Scientist: The target is the LtfC/p132/Gp6 beta-sandwich domain-containing protein, possibly just one domain of it: MIEPGRYDITIYQGGTFKLDLQYKDSSSNPVNMTGYVVTAKLFSRKGDTLLATFTNTFTAQSDGKFQLSLTPAQTSAITEQGQYDVLIQEPGGDRFFLLQGNAFLDIGLSSQ

The starting antibody Fv, with heavy (HC) and light (LC) chains each numbered sequentially, is: VH: EVQLQQSGAELVKAGASVKLSCPASGLTYSYSANHWVKQRPEQGLEWIGRIDMFFGETKFDPKFQGKATITADTSSNTAYLQLSSLTSEDTAVYYCARRDIHGSVYWGQGTTLTVSS VL: DIQMTQSSSSFSVSLGDRVTITCKATEDISSWLAWYQQKPGSAPRLLISGASTLQTGVPSRFSGSGSGKDYTLSITSLQTEDVATYYCQQHYKLPRTFGGGTKLEIK

Backbone model:
């Protein structure tokens, strides 16, 4: 069965979240992501409530590199654990879920 | 292993409709669009359209707008192509295809549709 | 719509030949170009994606090149099993479009 990649993340409430990614093909060659659209969203555990939308920044787009981030203001507003996915859309319009996973929330005591 | 096992050959009268099926195994419905391709006898390949299996969104070549309807059943991981108001121009082999995130393309064996007067 | 033109509809070839099939797009497709092989009675088989990426299980005598609007499929040392019709396809924009095909025939 061909499925999205599975990768669980931890969000530290009140801190900056960053996840650096590189999209590679089945031969481990980087994919040129020119013309791609990346959408990544964090949902409640039941999947019915949007908790945050990640900001996508291409760090080396022709080399398939991009970063998903949340600001401290965004992570401060997240009060529950959930799940996320990363959707990519190719220039030809086809969409694929690249990643999915649990999003654990760590409430840092020092930020209180 | 990914497999697309298309429905069997059809002989249908002009003016009628037909619905062709493309059940898939080895891929989740959330990973690929299902594309439909037409090939008339001794002719080239012609893209009809596709359905995004997860979102249900369809896109068509303008030439098939109104002729073709593409639907999906996510519980059975099956895409369907319905052709209406059949004419002799619709006599062809119809292929379904799915593309995975790694760039591989999986083709069904094709369904032969013959439209009789 | 992006039109794809294969300049020859057929080639007469001999075993061992180097064969070159060309494909031209009406606009820049940024190497979103696939090459398919089709034998009678069978579904198309993907040979090359991204203009130059050889698919798993495809013999190394096949290669692809090109960029922008102009693309080439090459077969070195043609073998009997390579006798088929070859199609290019762009998947840069919708509608996806195929070239008209190039049929290889043994002399």
């Amino acid at each position: 069965m061909i499925e999205p990649g599975r990768y669980d993340i931890t969000i530290y409430q009140g801190g900056t979240f960053k996840l650096d990614l590189q999209y590679k093909d089945s031969s481990s060659n980087p994919v040129n992501m020119t013309g791609y659209v990346v959408t990544a969203k964090l949902f409640s555990r039941k999947g019915d409530t949007l908790l945050a939308t990640f900001t996508n920044t291409f760090t080396a787009q022709s080399d398939g590199k991009f970063q998903l981030s949340l600001t401290p203001a965004q992570t401060s507003a997240i009060t529950e654990q959930g799940q996320y996915d990363v959707l990519i859309q190719e220039p030809g319009g086809d969409r694929f879920f690249l990643l999915q996973g649990n999003a654990f929330l760590d409430i840092g005591l020092s930020s209180q | 292993e990914v497999q697309l096992q298309q429905s069997g050959a059809e002989l249908v009268k002009a003016g009628a409709s037909v619905k062709l099926s493309c059940p898939a195994s080895g891929l989740t419905y959330s990973y690929s669009a299902n594309h439909w391709v037409k090939q008339r006898p001794e002719q080239g390949l012609e893209w009809i359209g596709r359905i995004d299996m997860f979102f249900g969104e369809t896109k068509f070549d303008p030439k098939f707008q109104g002729k073709a309807t593409i639907t999906a059943d996510t519980s059975s991981n099956t895409a369907y192509l319905q052709l209406s108001s059949l004419t002799s121009e619709d006599t062809a082999v119809y292929y379904c295809a799915r593309r995975d995130i790694h760039g591989s393309v999986y083709w069904g064996q094709g369904t032969t549709l013959t439209v009789s007067s | 719509d992006i039109q794809m033109t294969q300049s020859s509809s057929s080639f007469s070839v001999s075993l061992g030949d180097r064969v070159t099939i060309t494909c031209k797009a009406t606009e820049d497709i940024s190497s979103w170009l696939a090459w398919y092989q089709q034998k009678p009675g069978s579904a198309p088989r993907l040979l090359i994606s991204g203009a130059s990426t050889l698919q798993t299980g495809v013999p190394s005598r096949f290669s692809g090149s090109g960029s922008g609007k102009d693309y080439t499929l090459s077969i070195t040392s043609l073998q009997t099993e390579d006798v088929a019709t070859y199609y290019c396809q762009q998947h840069y924009k919708l509608p996806r479009t195929f070239g008209g095909g190039t049929k290889l025939e043994i002399k």

Colleague: Every structure and binding effect here is a computational prediction, not a measurement.

Scientist: What does the first step, HC T28L + HC Y31V, do?

Colleague: It comes out level with the start in the prediction. In CDR-H1, HC L28 keeps the backbone hydrogen bond to target I2. HC V31 still lies against target I2, E3 and P4, though it loses the tyrosine's contact with F97.

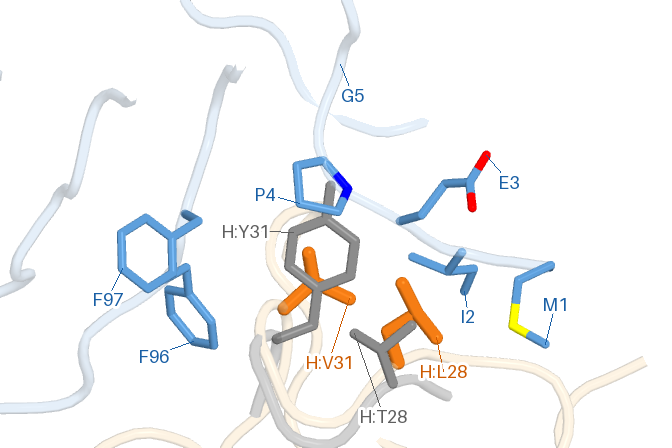
HC T28L + HC Y31V near target I2, E3, P4 and F97, with old side chains gray, new ones orange and target residues blue. Dashes in these pictures mark polar contacts in a single prediction; the text counts only contacts that most of the models share.

Scientist: And HC Y31G + HC I101V?

Colleague: Level again. Glycine gives up the tyrosine's packing, suggesting that the ring is dispensable. In CDR-H3, HC V101 loses packing against target Y23 and I88 but keeps F96, L98 and its backbone bond to Y23.

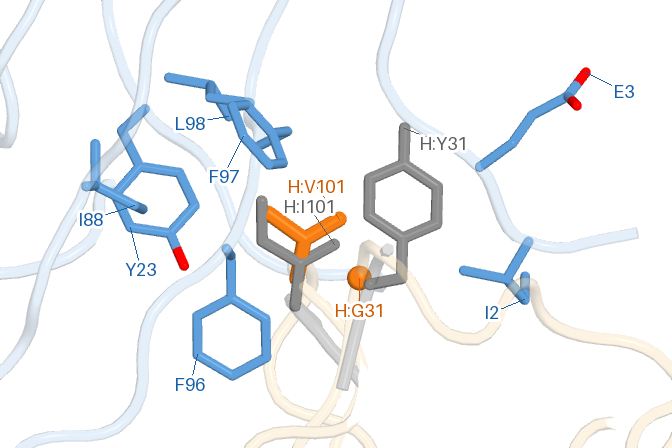
HC Y31G + HC I101V near target Y23, F96 and L98.

Scientist: What about HC D52S + HC Y106F + LC Y92L?

Colleague: That falls far behind in the prediction. Originally, HC D52 pairs with target R95, HC Y106 touches I2, and LC Y92 contacts P91 and G92. The variant cannot be placed reliably, so the cause is unclear, although serine cannot supply the aspartate's charge.

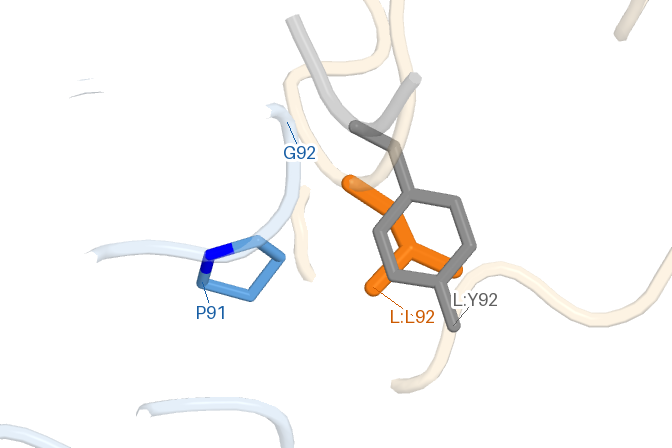
LC Y92L near target P91 and G92.

Scientist: How does HC S32D + HC F55L + HC I101L fare?

Colleague: Far behind, also without a dependable binding arrangement. It removes the HC F55 ring from target L87, R95 and F97, while reshaping HC 101 and placing a charge at HC 32, both near target F96. Any of these could be responsible.

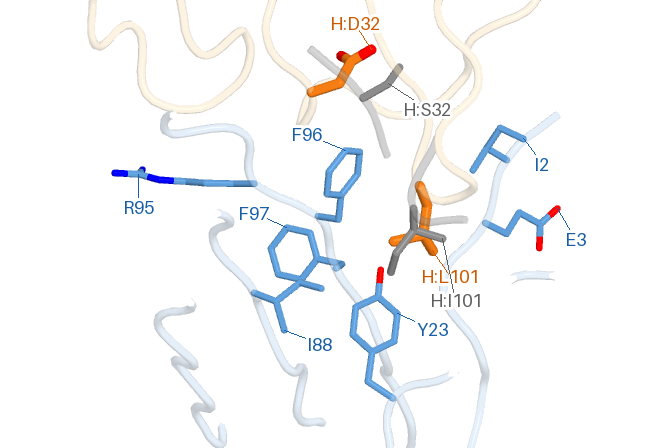
HC S32D + HC I101L near target Y23, I88 and F96.

Scientist: Next is HC Y31S + HC H102L + HC G103R.

Colleague: This comes out ahead in the prediction and becomes the current lead. HC S31 trades packing on target F97 for a hydrogen bond to its backbone. HC L102 adds contact with target D25 and a backbone bond to S26. Where glycine made no lasting contact, HC R103 reaches target Y23, D25 and V31, hydrogen-bonds to Y36 and pairs with E90. A long, positive side chain plausibly suits this acidic patch, though the three substitutions share the credit.

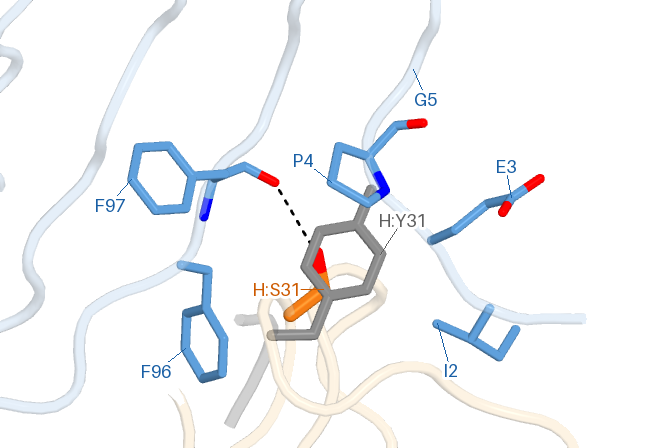
HC Y31S near target E3, P4 and F97.

Scientist: From there, HC S31Q + LC W32H?

Colleague: It ties with the current lead, which stays. HC Q31 preserves the bond to target F97. In CDR-L1, histidine exchanges the tryptophan's packing on target Y36, E90 and P91 for contacts with N32 and T34. Gains elsewhere may offset losses, including the salt bridge from HC D52.

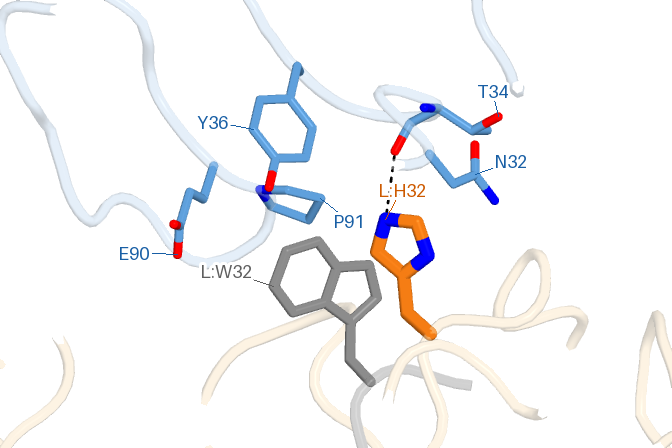
LC W32H near target N32, T34, Y36 and P91.

Scientist: And HC T28S + HC S30R + HC I101V?

Colleague: The prediction puts it ahead, making it the current lead. HC R30 keeps the serine's backbone bond to target F97 and adds packing on P4 and F97, a salt bridge with D85 and a hydrogen bond to Q100. That is the likeliest source of the gain, since HC S28 loses contact with target M1 and HC V101 simply retains the isoleucine's contacts.

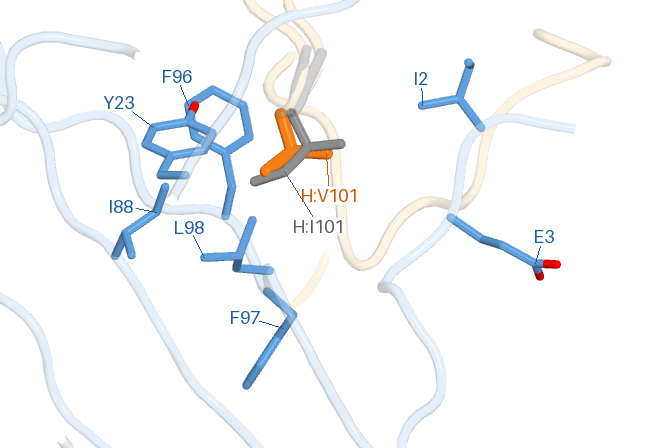
HC I101V near target Y23, F96 and L98.

Scientist: What happens with HC G26N + HC S31L?

Colleague: It comes out behind. HC N26 keeps the backbone bond to target I2. HC L31 gains packing on I2, but its hydrocarbon side chain cannot reproduce the serine's bond to target F97, which may explain the drop.

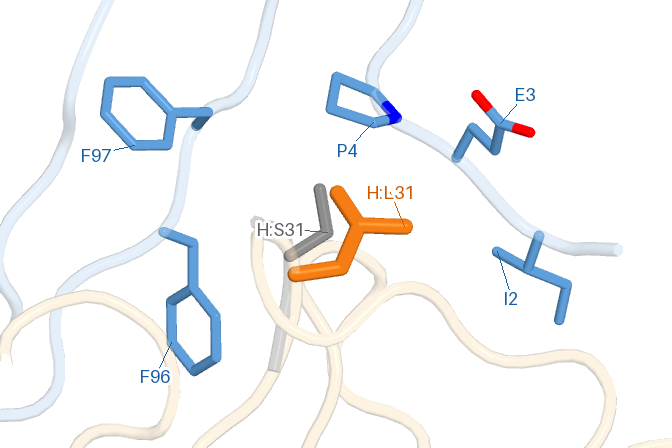
HC S31L near target I2, P4 and F97.

Scientist: How about HC D100G + LC T53V?

Colleague: Behind in the prediction. Glycine loses the aspartate's packing on target I2, and HC R103 loses its bond to target Y36, perhaps because CDR-H3 shifts. LC 53 only grazes the target either way.

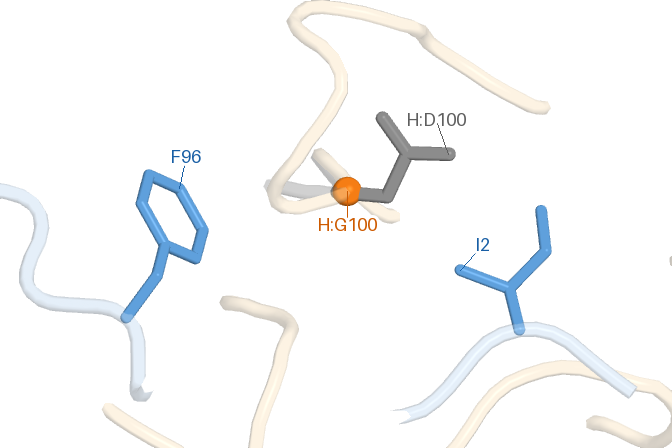
HC D100G near target I2 and F96.

Scientist: Then HC L102M + HC R103Y + LC L94K?

Colleague: It lands far behind. HC M102 and HC Y103 largely preserve their predecessors' contacts, and LC K94 even gains a salt bridge with target D94. However, HC R30 loses its pairing with target D85, and HC 103 loses its charge. The contacts do not clearly explain so large a fall.

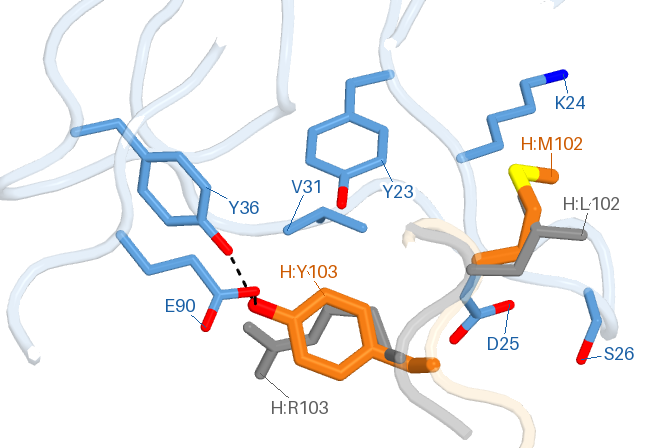
HC L102M + HC R103Y near target D25, S26, Y36 and E90.

Scientist: What of HC S32N + HC L102S?

Colleague: The prediction places it behind. HC 32 still just brushes target F96, and HC S102 keeps the leucine's contacts with S26. Nearby, HC S31 loses target P4 and HC A33 loses D94, but other contacts form, leaving no clear explanation.

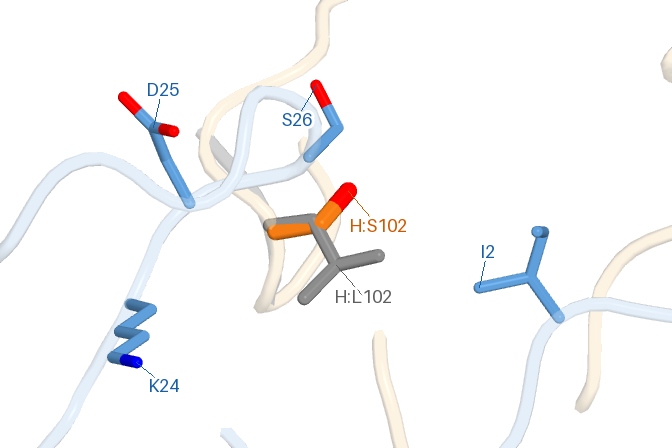
HC L102S near target D25 and S26.

Scientist: And HC D52W + HC R99F + HC D100I?

Colleague: Far behind. HC W52 packs along target G93 to R95 and hydrogen-bonds to D94, but the salt bridge to R95 is gone. HC F99 forfeits the bridges to target E90 and D94, while HC I100 still touches I2. Bulky neutral rings probably suit this charged patch poorly.

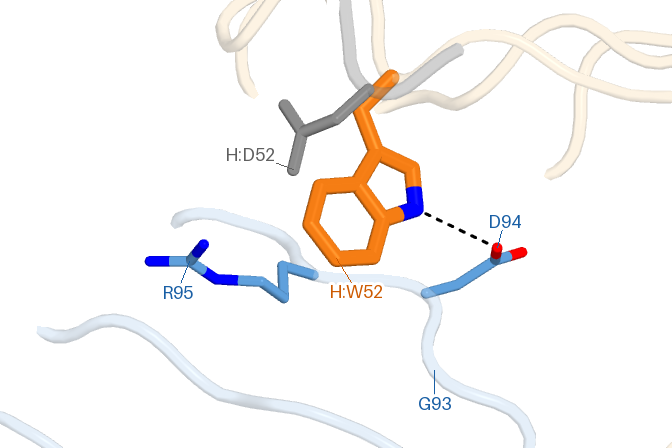
HC D52W near target G93, D94 and R95.

Scientist: Where does LC W32T + LC T53N land?

Colleague: Behind the current lead. Neither new residue holds a contact. LC T53 contributed little contact anyway, so losing the tryptophan's broad face against target Y36, E90 and P91 is the likelier cost. Histidine found replacement contacts earlier, whereas threonine does not.

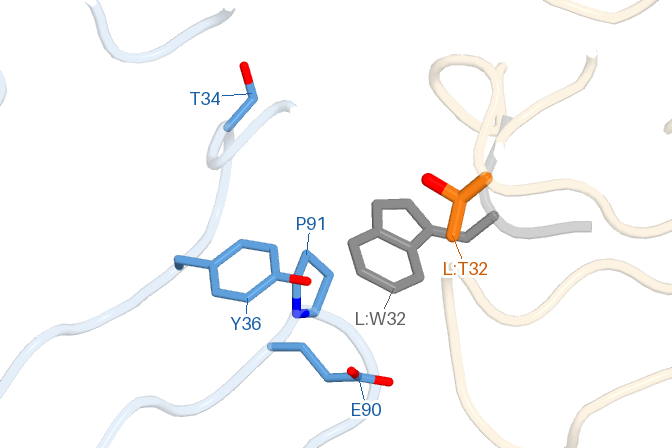
LC W32T near target Y36, E90 and P91.

Scientist: Consider HC S31V + HC D52W + HC S104T.

Colleague: It comes out far behind in the prediction. HC T104 gains a hydrogen bond to target S26, but HC V31 loses the one to F97. HC W52 touches target R95 without pairing with its charge, and HC R30 loses its bridge to D85. Every step replacing HC D52 so far trails badly, though none isolates it.

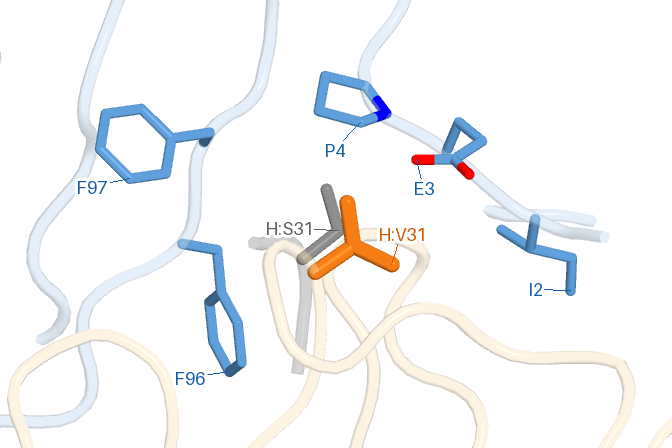
HC S31V near target E3, P4 and F97.

Scientist: What does HC A33N + LC L94F do?

Colleague: It moves ahead and becomes the current lead. HC N33 keeps the alanine's contact with target D94, gives up F96 and adds a hydrogen bond to the R95 backbone. In CDR-L3, the leucine only skimmed target G92, whereas LC F94 rests on G93, where the lack of a side chain may leave room for a ring. Either substitution could help, despite HC H35 losing its bond to target D94.

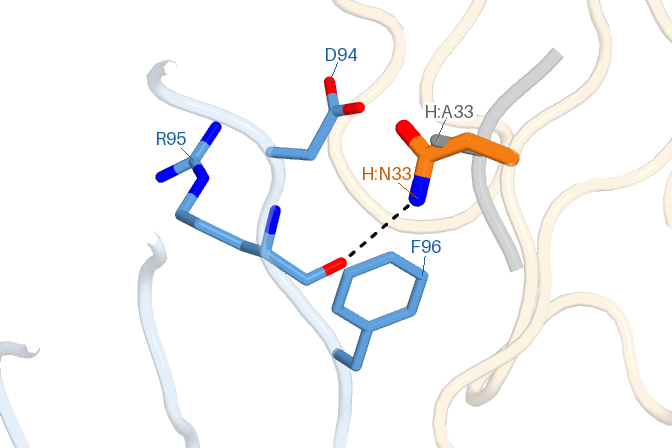
HC A33N near target D94, R95 and F96.

Scientist: And HC H35N + HC R99N?

Colleague: Ahead in the prediction, so both are kept. HC 35 goes from a marginal touch on target D94 to no stable contact. HC N99 replaces salt bridges to target E90 and D94 with a hydrogen bond to D94. The contacts alone do not explain the gain. With HC R50 and LC R96 already pairing with D94, a small polar residue may relieve crowding of positive charge.

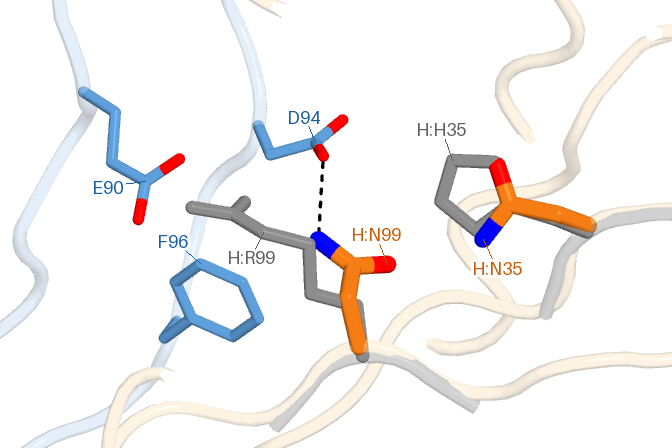
HC H35N + HC R99N near target E90, D94 and F96.

Scientist: Which design is best overall?

Colleague: That last one, far ahead of the start in the prediction: VH: EVQLQQSGAELVKAGASVKLSCPASGLSYRSSNNNWVKQRPEQGLEWIGRIDMFFGETKFDPKFQGKATITADTSSNTAYLQLSSLTSEDTAVYYCARNDVLRSVYWGQGTTLTVSS VL: DIQMTQSSSSFSVSLGDRVTITCKATEDISSWLAWYQQKPGSAPRLLISGASTLQTGVPSRFSGSGSGKDYTLSITSLQTEDVATYYCQQHYKFPRTFGGGTKLEIK

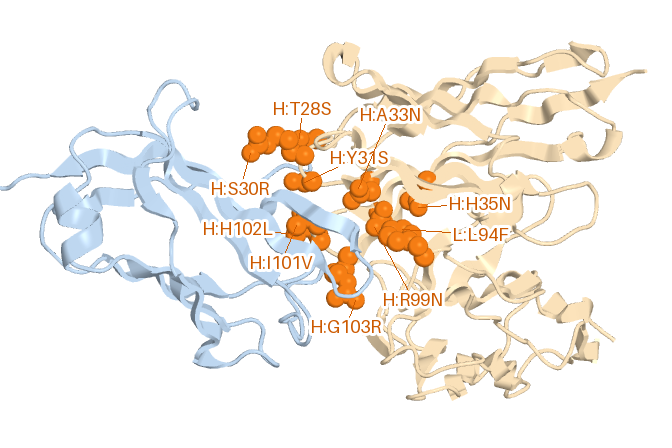
The final complex, with the target pale blue, the binder pale orange and side chains that differ from the start as orange spheres.

Scientist: So what does this target want from a binder?

Colleague: The predictions favor complementary charges: HC R50 and LC R96 at target D94, HC D52 and HC E57 at target R95, and HC R30 at target D85. Around these, they favor small polar hydrogen-bonding residues at HC 31, 33 and 99, with HC R103 reaching target D25 and Y36.

Packing comes from the rings of HC F54 and HC F55 on target F97, LC W32 on Y36 and P91, and LC F94 on G93, plus a branched hydrophobe at HC 101 against target F96 and L98. Backbone bonds tie CDR-H1 to target I2 and F97, and CDR-H3 to Y23 and S26.

The predictions argue against losing the acid at HC 52, putting a bulky ring at HC 99, trading HC S31 for a hydrophobe, or shrinking LC W32 without replacement contacts. Since every step combines substitutions, these preferences remain inferences.